# Shaping an antibody Fv against a ModE family regulator

The surface this antibody covers on its target, a bacterial ModE family transcriptional regulator, is largely helical and mixes exposed arginines and glutamines with nonpolar side chains.

Target sequence: MSTQTTSTTQATQPYHLRGRFWIANEEGTFLGTGRVILLERIQEHGSISGAARSMKMSYRQAWQLVNSMNTHSTQPLVTSSTGGKGGGGASLTDTGERAIQLFREVEQDMRDFMEKRSGQITL

Starting Fv: VH: QVQLVQSGAEVKKPGSSVKVSCKASGYTYDDDDGHWVRQAPGQGLEWMGEILPFFAVTDYNQRFKGRVTITADESTSTAYMELSSLRSEDTAVYYCARMDDQTDVSMAIWGQGTLVTVSS VL: DIVMTQTPLSLSVTPGQPASISCRSSQSLDEKDEENDVHWYLQKPGQSPQLLIYESSIRESGVPDRFSGSGSGTDFTLKISRVEAEDVGVYYCMQDYVTPITFGQGTKLEIK

Predicted starting complex, target first:
Amino acid sequence: MSTQTTSTTQATQPYHLRGRFWIANEEGTFLGTGRVILLERIQEHGSISGAARSMKMSYRQAWQLVNSMNTHSTQPLVTSSTGGKGGGGASLTDTGERAIQLFREVEQDMRDFMEKRSGQITL
Amino acid sequence: QVQLVQSGAEVKKPGSSVKVSCKASGYTYDDDDGHWVRQAPGQGLEWMGEILPFFAVTDYNQRFKGRVTITADESTSTAYMELSSLRSEDTAVYYCARMDDQTDVSMAIWGQGTLVTVSS
Amino acid sequence: DIVMTQTPLSLSVTPGQPASISCRSSQSLDEKDEENDVHWYLQKPGQSPQLLIYESSIRESGVPDRFSGSGSGTDFTLKISRVEAEDVGVYYCMQDYVTPITFGQGTKLEIK
Repeated sequence: MSTQTTSTTQATQPYHLRGRFWIANEEGTFLGTGRVILLERIQEHGSISGAARSMKMSYRQAWQLVNSMNTHSTQPLVTSSTGGKGGGGASLTDTGERAIQLFREVEQDMRDFMEKRSGQITL
Repeated sequence: QVQLVQSGAEVKKPGSSVKVSCKASGYTYDDDDGHWVRQAPGQGLEWMGEILPFFAVTDYNQRFKGRVTITADESTSTAYMELSSLRSEDTAVYYCARMDDQTDVSMAIWGQGTLVTVSS
Repeated sequence: DIVMTQTPLSLSVTPGQPASISCRSSQSLDEKDEENDVHWYLQKPGQSPQLLIYESSIRESGVPDRFSGSGSGTDFTLKISRVEAEDVGVYYCMQDYVTPITFGQGTKLEIK
């Protein structure tokens, strides 16, 4: 449509939306991009320790995140195979898999919104 | 090589607040994880808390009873620690620290330290 | 809270002689089979702490091989096989097994 987009200003830079989002309840943060990636890595590696290594985070940090997600849900998202063995087997529950799917769907909707609105920021 | 550069020394009165900054120089990153540690004169190291913004995590040492707030500004690669209701025993050097990408250790890279002096 | 207890708190060593620093945790740190969550730092005079040994036994890049670490459970040890003048400072052990993260009291190493 317009052939004059480069002729209006030379010094202006286009605006764009930036941001992250989280899903939370009254008790605090439940899910975000990082937490969902952690769930996906647990599924891929079959362990919390393997997931943590793949994300360059400590096992303590990963374990605390898993615990936080489990306590923010009526059903746990991650279960251990032997309870207490450090970095031993871990897997997602059905609720954990649904959490990933839900977040990725919302994330895609958010990405689409931000892309559209970035093209509409004019002064 | 990543370096952590902290804001300069401060002199504060009891009851006020201080906000110390910690900027990662020579490296821009979307995820500004960080730890804060203080060291009173002639004393050992005391962990104050951590932030992992990418994971929406903050965790504070309860010894500070809610006086500490740790935040991060992704656009400037800068983390902040604010300590409120200052007392003379809060006089210390305050350090920021973060993970090294290579070691997975919580506090591998340290800032130069910021002296905060609390006196009337 | 996990208390990390260092012994000795002060150490005076003739150059070229060995040194050994002990760190004991108030709780076992064995729950994680793959990683030891005990680390060692050196704070040289007037400087920030610097990482020496991580995961109980792994030397940080650039740390001389005269430094070694060992231990598991509740008992951890840092050894310097031949102390040199540049080793002067305060040594801290640290656990990041659980929060709050805690440090030992420090061991001041001096040359006599």

All structures and outcomes here are computed, and none has been tested at the bench. Numbering runs sequentially along each chain. Binder residues are marked VH or VL, and unmarked residues belong to the target. Each variant is built on and compared with the reference, the best design so far.

## VL p.Thr99Pro

What does a proline do at this position in CDR-L3?

Prediction: The variant ranks worse than the starting design. VL Thr99 rests against target Arg60 and hydrogen-bonds to Gln64. Proline lacks the hydroxyl and restricts the backbone, either of which could matter, but its placement is too uncertain to tell.

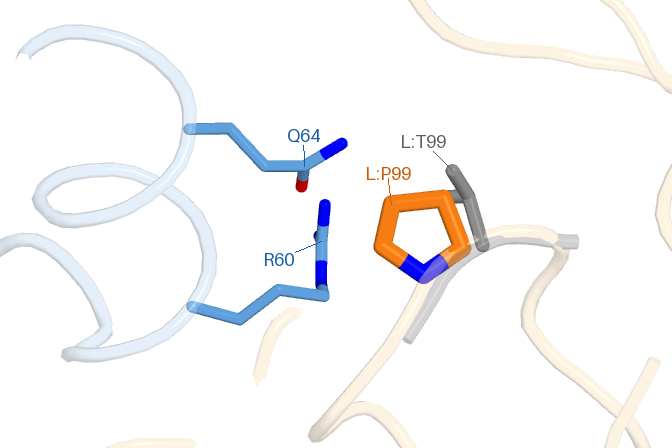
VL p.Thr99Pro, overlaid on the earlier pose, with the old side chain gray, the new one orange, and target Arg60 and Gln64 blue. Only one of the repeated predictions is pictured each time, with dashes for its possible hydrogen bonds; some don't hold up in repeat predictions, and the text doesn't count them.

## VH p.Val57Tyr

How does an aromatic ring compare with valine in CDR-H2?

Prediction: It ranks better, and the variant becomes the reference. Valine touches target Leu65, whereas tyrosine lies against both Leu65 and Gln64. Covering more of this helix probably outweighs the loss of contact between VH Met99 and target Met57.

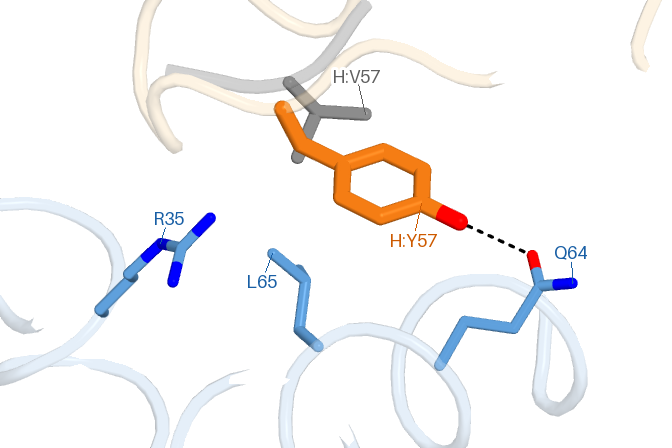
VH p.Val57Tyr with target Arg35, Gln64 and Leu65.

## VL p.Glu34His

What follows when a CDR-L1 glutamate becomes histidine?

Prediction: The result is a better predicted binder, and the change is kept. In the reference, the glutamate only grazes target Ser49, Tyr59, Gly86 and Gly87. Histidine settles against Tyr59, suggesting that a ring suits this aromatic neighbour. VL Asp33 also gains contact with Tyr59, and VH Glu50 forms a hydrogen bond to target Gln61.

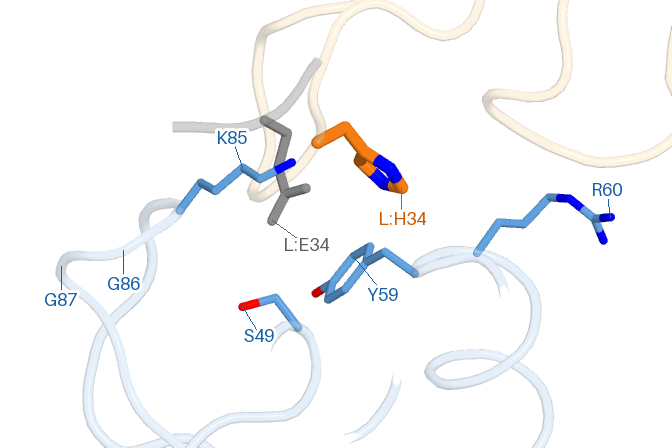
VL p.Glu34His with target Ser49, Tyr59, Arg60 and Lys85 to Gly87.

## VH p.Glu50Gly

What is the effect of removing this CDR-H2 side chain?

Prediction: The variant is far inferior by the score. VH Glu50 makes a salt bridge with target Arg60 and a hydrogen bond to Gln61. Glycine can supply neither, which likely explains the drop, although the variant has no reliable modelled position.

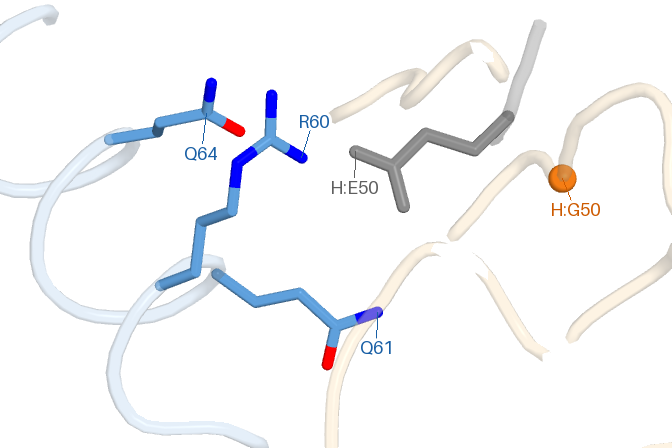
VH p.Glu50Gly with target Arg60, Gln61 and Gln64.

## VH p.Asp59Pro

How does proline fare in place of this CDR-H2 aspartate?

Prediction: It ranks worse, so the reference stands. Aspartate hydrogen-bonds to target Gln64, while proline makes no lasting contact. The salt bridge from VH Asp30 to target Arg20 and the contact between VL Asp33 and target Tyr59 also disappear, so the cost may extend beyond the missing bond.

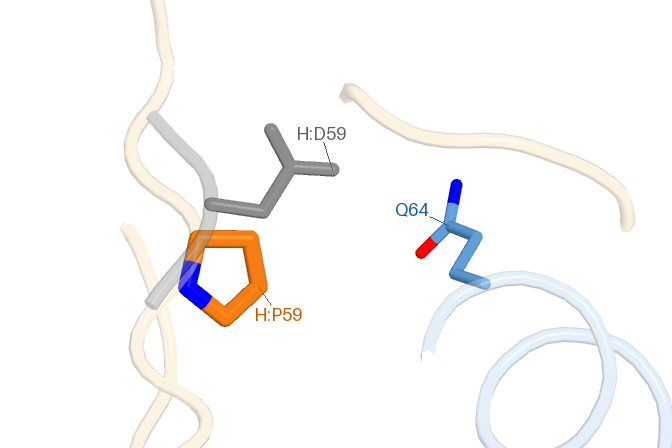
VH p.Asp59Pro with target Gln64.

## VH p.Tyr57Ile

What happens when the tyrosine gives way to a branched aliphatic side chain?

Prediction: This is a far poorer predicted binder. Tyrosine lies against target Leu65, but the isoleucine variant cannot be placed with confidence. Since valine also ranks below tyrosine, nonpolar character alone seems insufficient, and the ring's reach or flatness may matter.

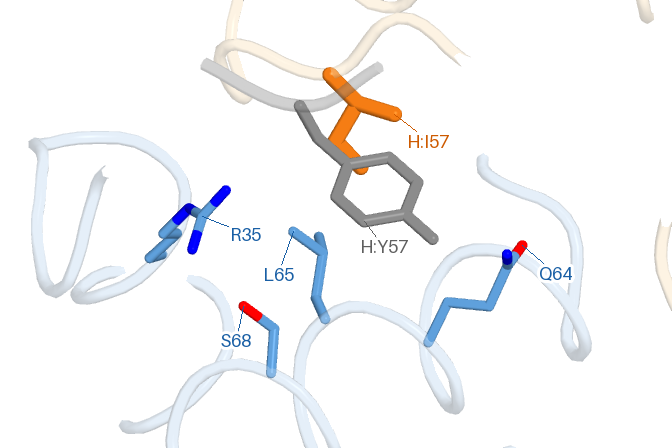
VH p.Tyr57Ile with target Arg35, Gln64, Leu65 and Ser68.

## VH p.Ala56Asp

What comes of putting a carboxylate at this CDR-H2 position?

Prediction: The variant is superior by the score and becomes the reference. Aspartate retains alanine's contacts with target Trp22 and Thr29 and its backbone hydrogen bond to Arg35, and adds a hydrogen bond to Thr29. That bond, perhaps helped by the nearby positive Arg35, may explain the gain. It comes despite lost contacts from VH Asp30, VH Glu50 and VH Phe54 to target Arg20, Gln61 and Ile37, respectively.

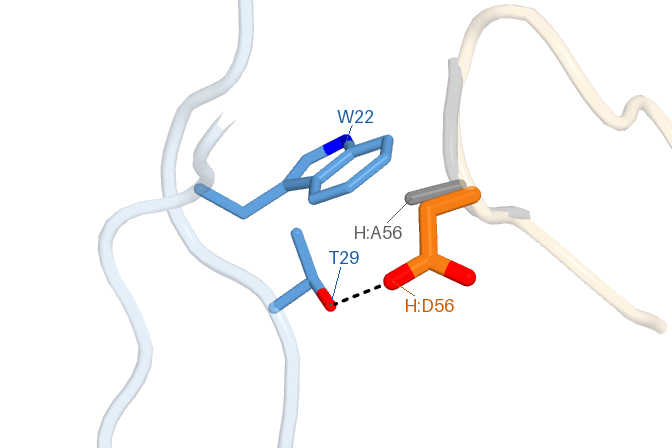
VH p.Ala56Asp with target Trp22 and Thr29.

## VH p.Tyr57Phe

What difference does the tyrosine's hydroxyl make?

Prediction: The two designs rank about level, and tyrosine stays. Either ring lies against target Gln64 and Leu65, which supports the ring as the useful feature. Other contacts shift with little net effect: VH Met99 regains target Met57, for example, while VL Asp96 loses its backbone hydrogen bond to Arg60.

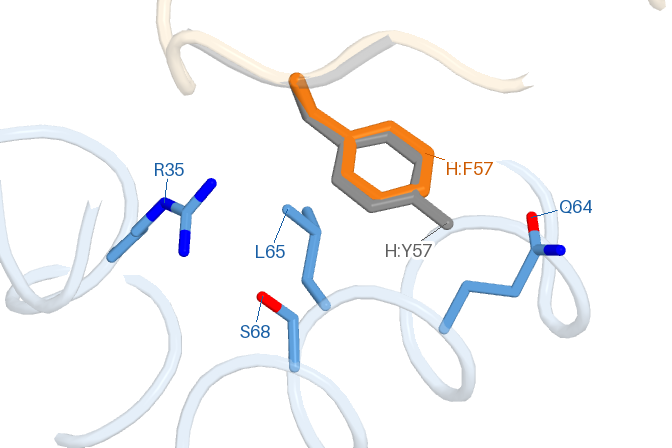
VH p.Tyr57Phe with target Arg35, Gln64, Leu65 and Ser68.

## VH p.Asp56Ser

How does a small, neutral hydroxyl compare with the carboxylate?

Prediction: Serine ranks far worse. It preserves the backbone bond to target Arg35 and hydrogen-bonds to Trp22, but gives up the packing against Trp22 and Thr29 and the bond to Thr29. VH Asp31 also loses a salt bridge with target Arg20. Both alanine and aspartate provide that packing, so a new hydrogen bond apparently cannot replace it.

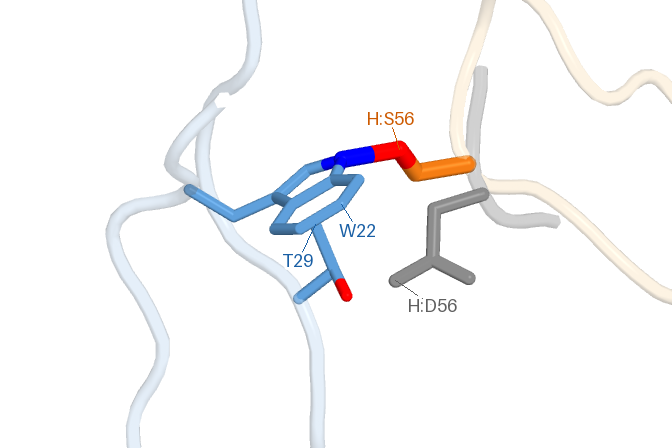
VH p.Asp56Ser with target Trp22 and Thr29.

## VH p.Phe55Trp

What does a larger ring do in the middle of CDR-H2?

Prediction: By the score, the variant is far inferior. VH Phe55 nestles among target Gly34, Arg35, Met55, Met57 and Leu65, with a backbone hydrogen bond to Arg35. Tryptophan may be too bulky for this pocket, though no dependable pose is available to show a clash.

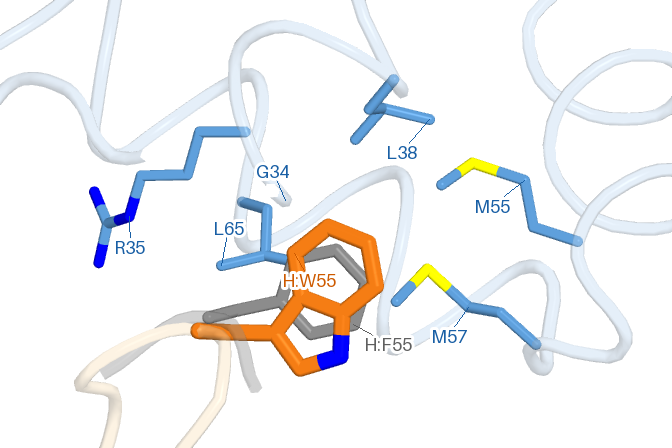
VH p.Phe55Trp with target Gly34, Arg35, Leu38, Met55, Met57 and Leu65.

## VH p.Gln102Asp + VH p.Val105Asn + VH p.Ser106Gly + VL p.Tyr97Leu

What results from changing CDR-H3 and CDR-L3 together?

Prediction: The variant ranks better, and all four changes pass into the reference. VL Tyr97 only brushes target Arg60, whereas leucine sits against the ring of Tyr59. In CDR-H3, VH Asp102 and VH Asn105 lightly touch target Lys56 and Ser58, respectively, where their predecessors make no consistent contact. VH Gly106 gives up serine's faint contact with Arg60.

Elsewhere, VH Glu50 and VH Tyr57 gain hydrogen bonds to target Gln61 and Gln64, and VH Phe54 gains contact with Thr33. Polar links from VH Asp31 to Arg20, VH Asp33 to Gln61 and VL Asp96 to Arg60 are lost. The leucine's packing is a plausible contributor, but no single change can be credited.

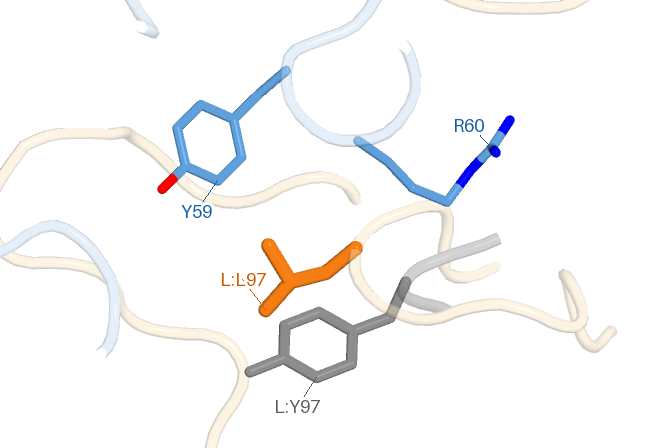
VL p.Tyr97Leu with target Tyr59 and Arg60.

## VH p.Met107Leu

How does exchanging one nonpolar CDR-H3 residue for another affect the design?

Prediction: The ranking is essentially unchanged, and methionine remains. Neither side chain consistently reaches the target. VH Phe54 loses contact with target Thr33 and VL Asp33 loses its bond to the Ser49 backbone, without evident cost.

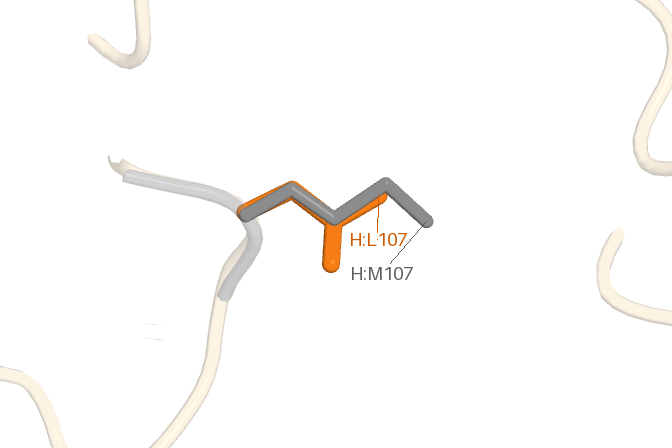
VH p.Met107Leu, with no target residue near enough to draw.

## VH p.Phe54Pro

What happens when proline replaces this CDR-H2 phenylalanine?

Prediction: A far poorer predicted binder results. Phenylalanine covers target Thr33, Gly34 and Ile37, while proline merely skims Trp22 and Gly34. Contacts from VH Asp101 to target Lys56, VL Asp33 to Ser49 and VL Leu97 to Tyr59 also go. Removing the aromatic ring or constraining the loop may therefore unsettle the wider interface.

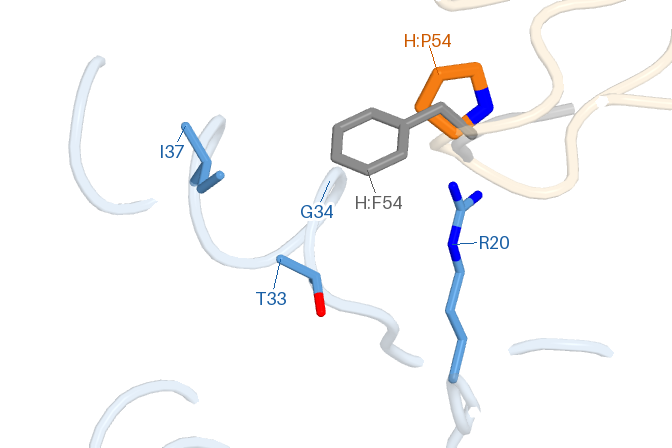
VH p.Phe54Pro with target Arg20, Thr33, Gly34 and Ile37.

## VH p.Asp59Leu + VL p.His34Ile + VL p.Asp96Gln + VL p.Leu97Ser

How does the design respond to changes spread across CDR-H2, CDR-L1 and CDR-L3?

Prediction: It ranks worse, and none is kept. VH Leu59 touches target Gln64 without aspartate's hydrogen bond. VL Ile34 loses histidine's bond to Ser49 and its contact with Tyr59. VL Gln96 has a backbone hydrogen bond to Arg60 in place of a salt bridge, and VL Ser97 leaves Tyr59 for a glancing contact with Arg60. Any of these losses could contribute, and their shares cannot be separated.

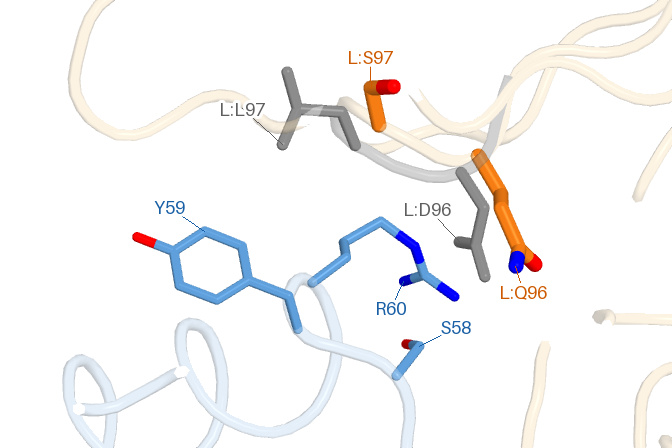
VL p.Asp96Gln + VL p.Leu97Ser with target Ser58, Tyr59 and Arg60.

## VH p.Phe54Leu + VH p.Tyr57Phe + VL p.Glu31Val + VL p.Val98Pro

What follows from changing two CDR-H2 aromatics along with CDR-L1 and CDR-L3?

Prediction: The combination ranks far worse. VH Leu54 loses the ring's contacts with target Thr33, Gly34 and Ile37 and scarcely reaches Arg20 and Trp22. VH Phe57 keeps its packing but cannot make tyrosine's bond to Gln64. Like the residues they replace, VL Val31 lies against Tyr59 and VL Pro98 grazes Arg60.

Losing VH Phe54 is the likeliest cause, since proline there is also costly and VH p.Tyr57Phe alone is neutral. That neutral comparison uses a reference without the tyrosine's bond to Gln64, however, so the attribution is tentative.

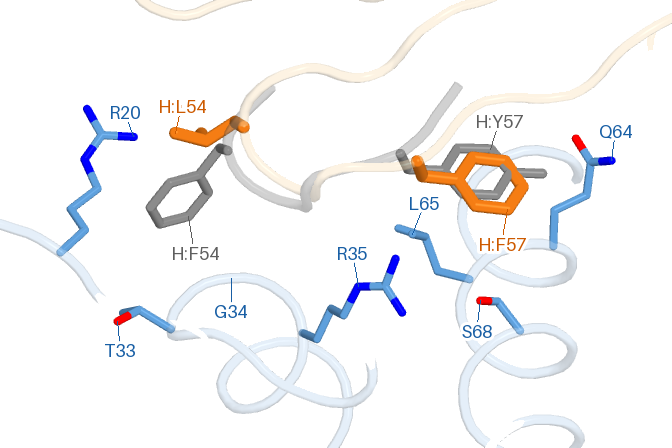
VH p.Phe54Leu + VH p.Tyr57Phe with target Arg20, Thr33, Gly34, Arg35, Gln64, Leu65 and Ser68.

## VL p.Asp30Val

What is the effect of trading a CDR-L1 charge for a nonpolar side chain?

Prediction: The variant is comparable by the score, so the reference is retained. Neither residue holds a contact with the target, which probably explains the indifference.

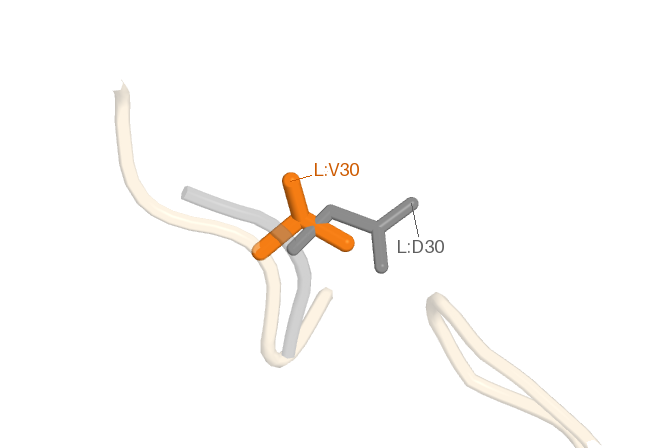
VL p.Asp30Val, with no target residue close enough to show.

## The final design

The best design overall carries VH p.Ala56Asp + VH p.Val57Tyr + VH p.Gln102Asp + VH p.Val105Asn + VH p.Ser106Gly + VL p.Glu34His + VL p.Tyr97Leu. It ranks far better than the start, and its interface is modelled with confidence.

Final Fv: VH: QVQLVQSGAEVKKPGSSVKVSCKASGYTYDDDDGHWVRQAPGQGLEWMGEILPFFDYTDYNQRFKGRVTITADESTSTAYMELSSLRSEDTAVYYCARMDDDTDNGMAIWGQGTLVTVSS VL: DIVMTQTPLSLSVTPGQPASISCRSSQSLDEKDHENDVHWYLQKPGQSPQLLIYESSIRESGVPDRFSGSGSGTDFTLKISRVEAEDVGVYYCMQDLVTPITFGQGTKLEIK

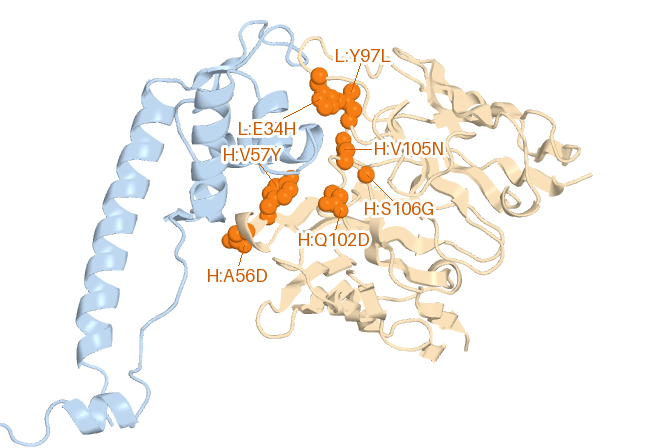
The final complex, with the target pale blue, the binder pale orange and side chains that differ from the start as orange spheres.

## What this target wants from a binder

The predictions favor an interface built around CDR-H2. They prefer phenylalanine at VH 54, over target Thr33, Gly34 and Ile37, and at VH 55, in the pocket lined by Met55, Met57 and Leu65. Aspartate suits VH 56, where it both packs against and hydrogen-bonds to Thr29, and an aromatic ring suits VH 57, along Gln64 and Leu65.

Around this core, the favored design pairs target Arg60 with acidic VH Glu50 and VL Asp96, and Gln64 with VH Asp59. Target Tyr59 receives packing from VL His34 and VL Leu97, although the evidence for VL 96 and VL 97 comes only from combined changes.

The predictions argue against proline at VH 54, VH 59 or VL 99, glycine at VH 50, tryptophan at VH 55, serine at VH 56, and valine or isoleucine at VH 57. The changes tried at VH 107 and VL 30, which lack steady contact with the target, make little predicted difference.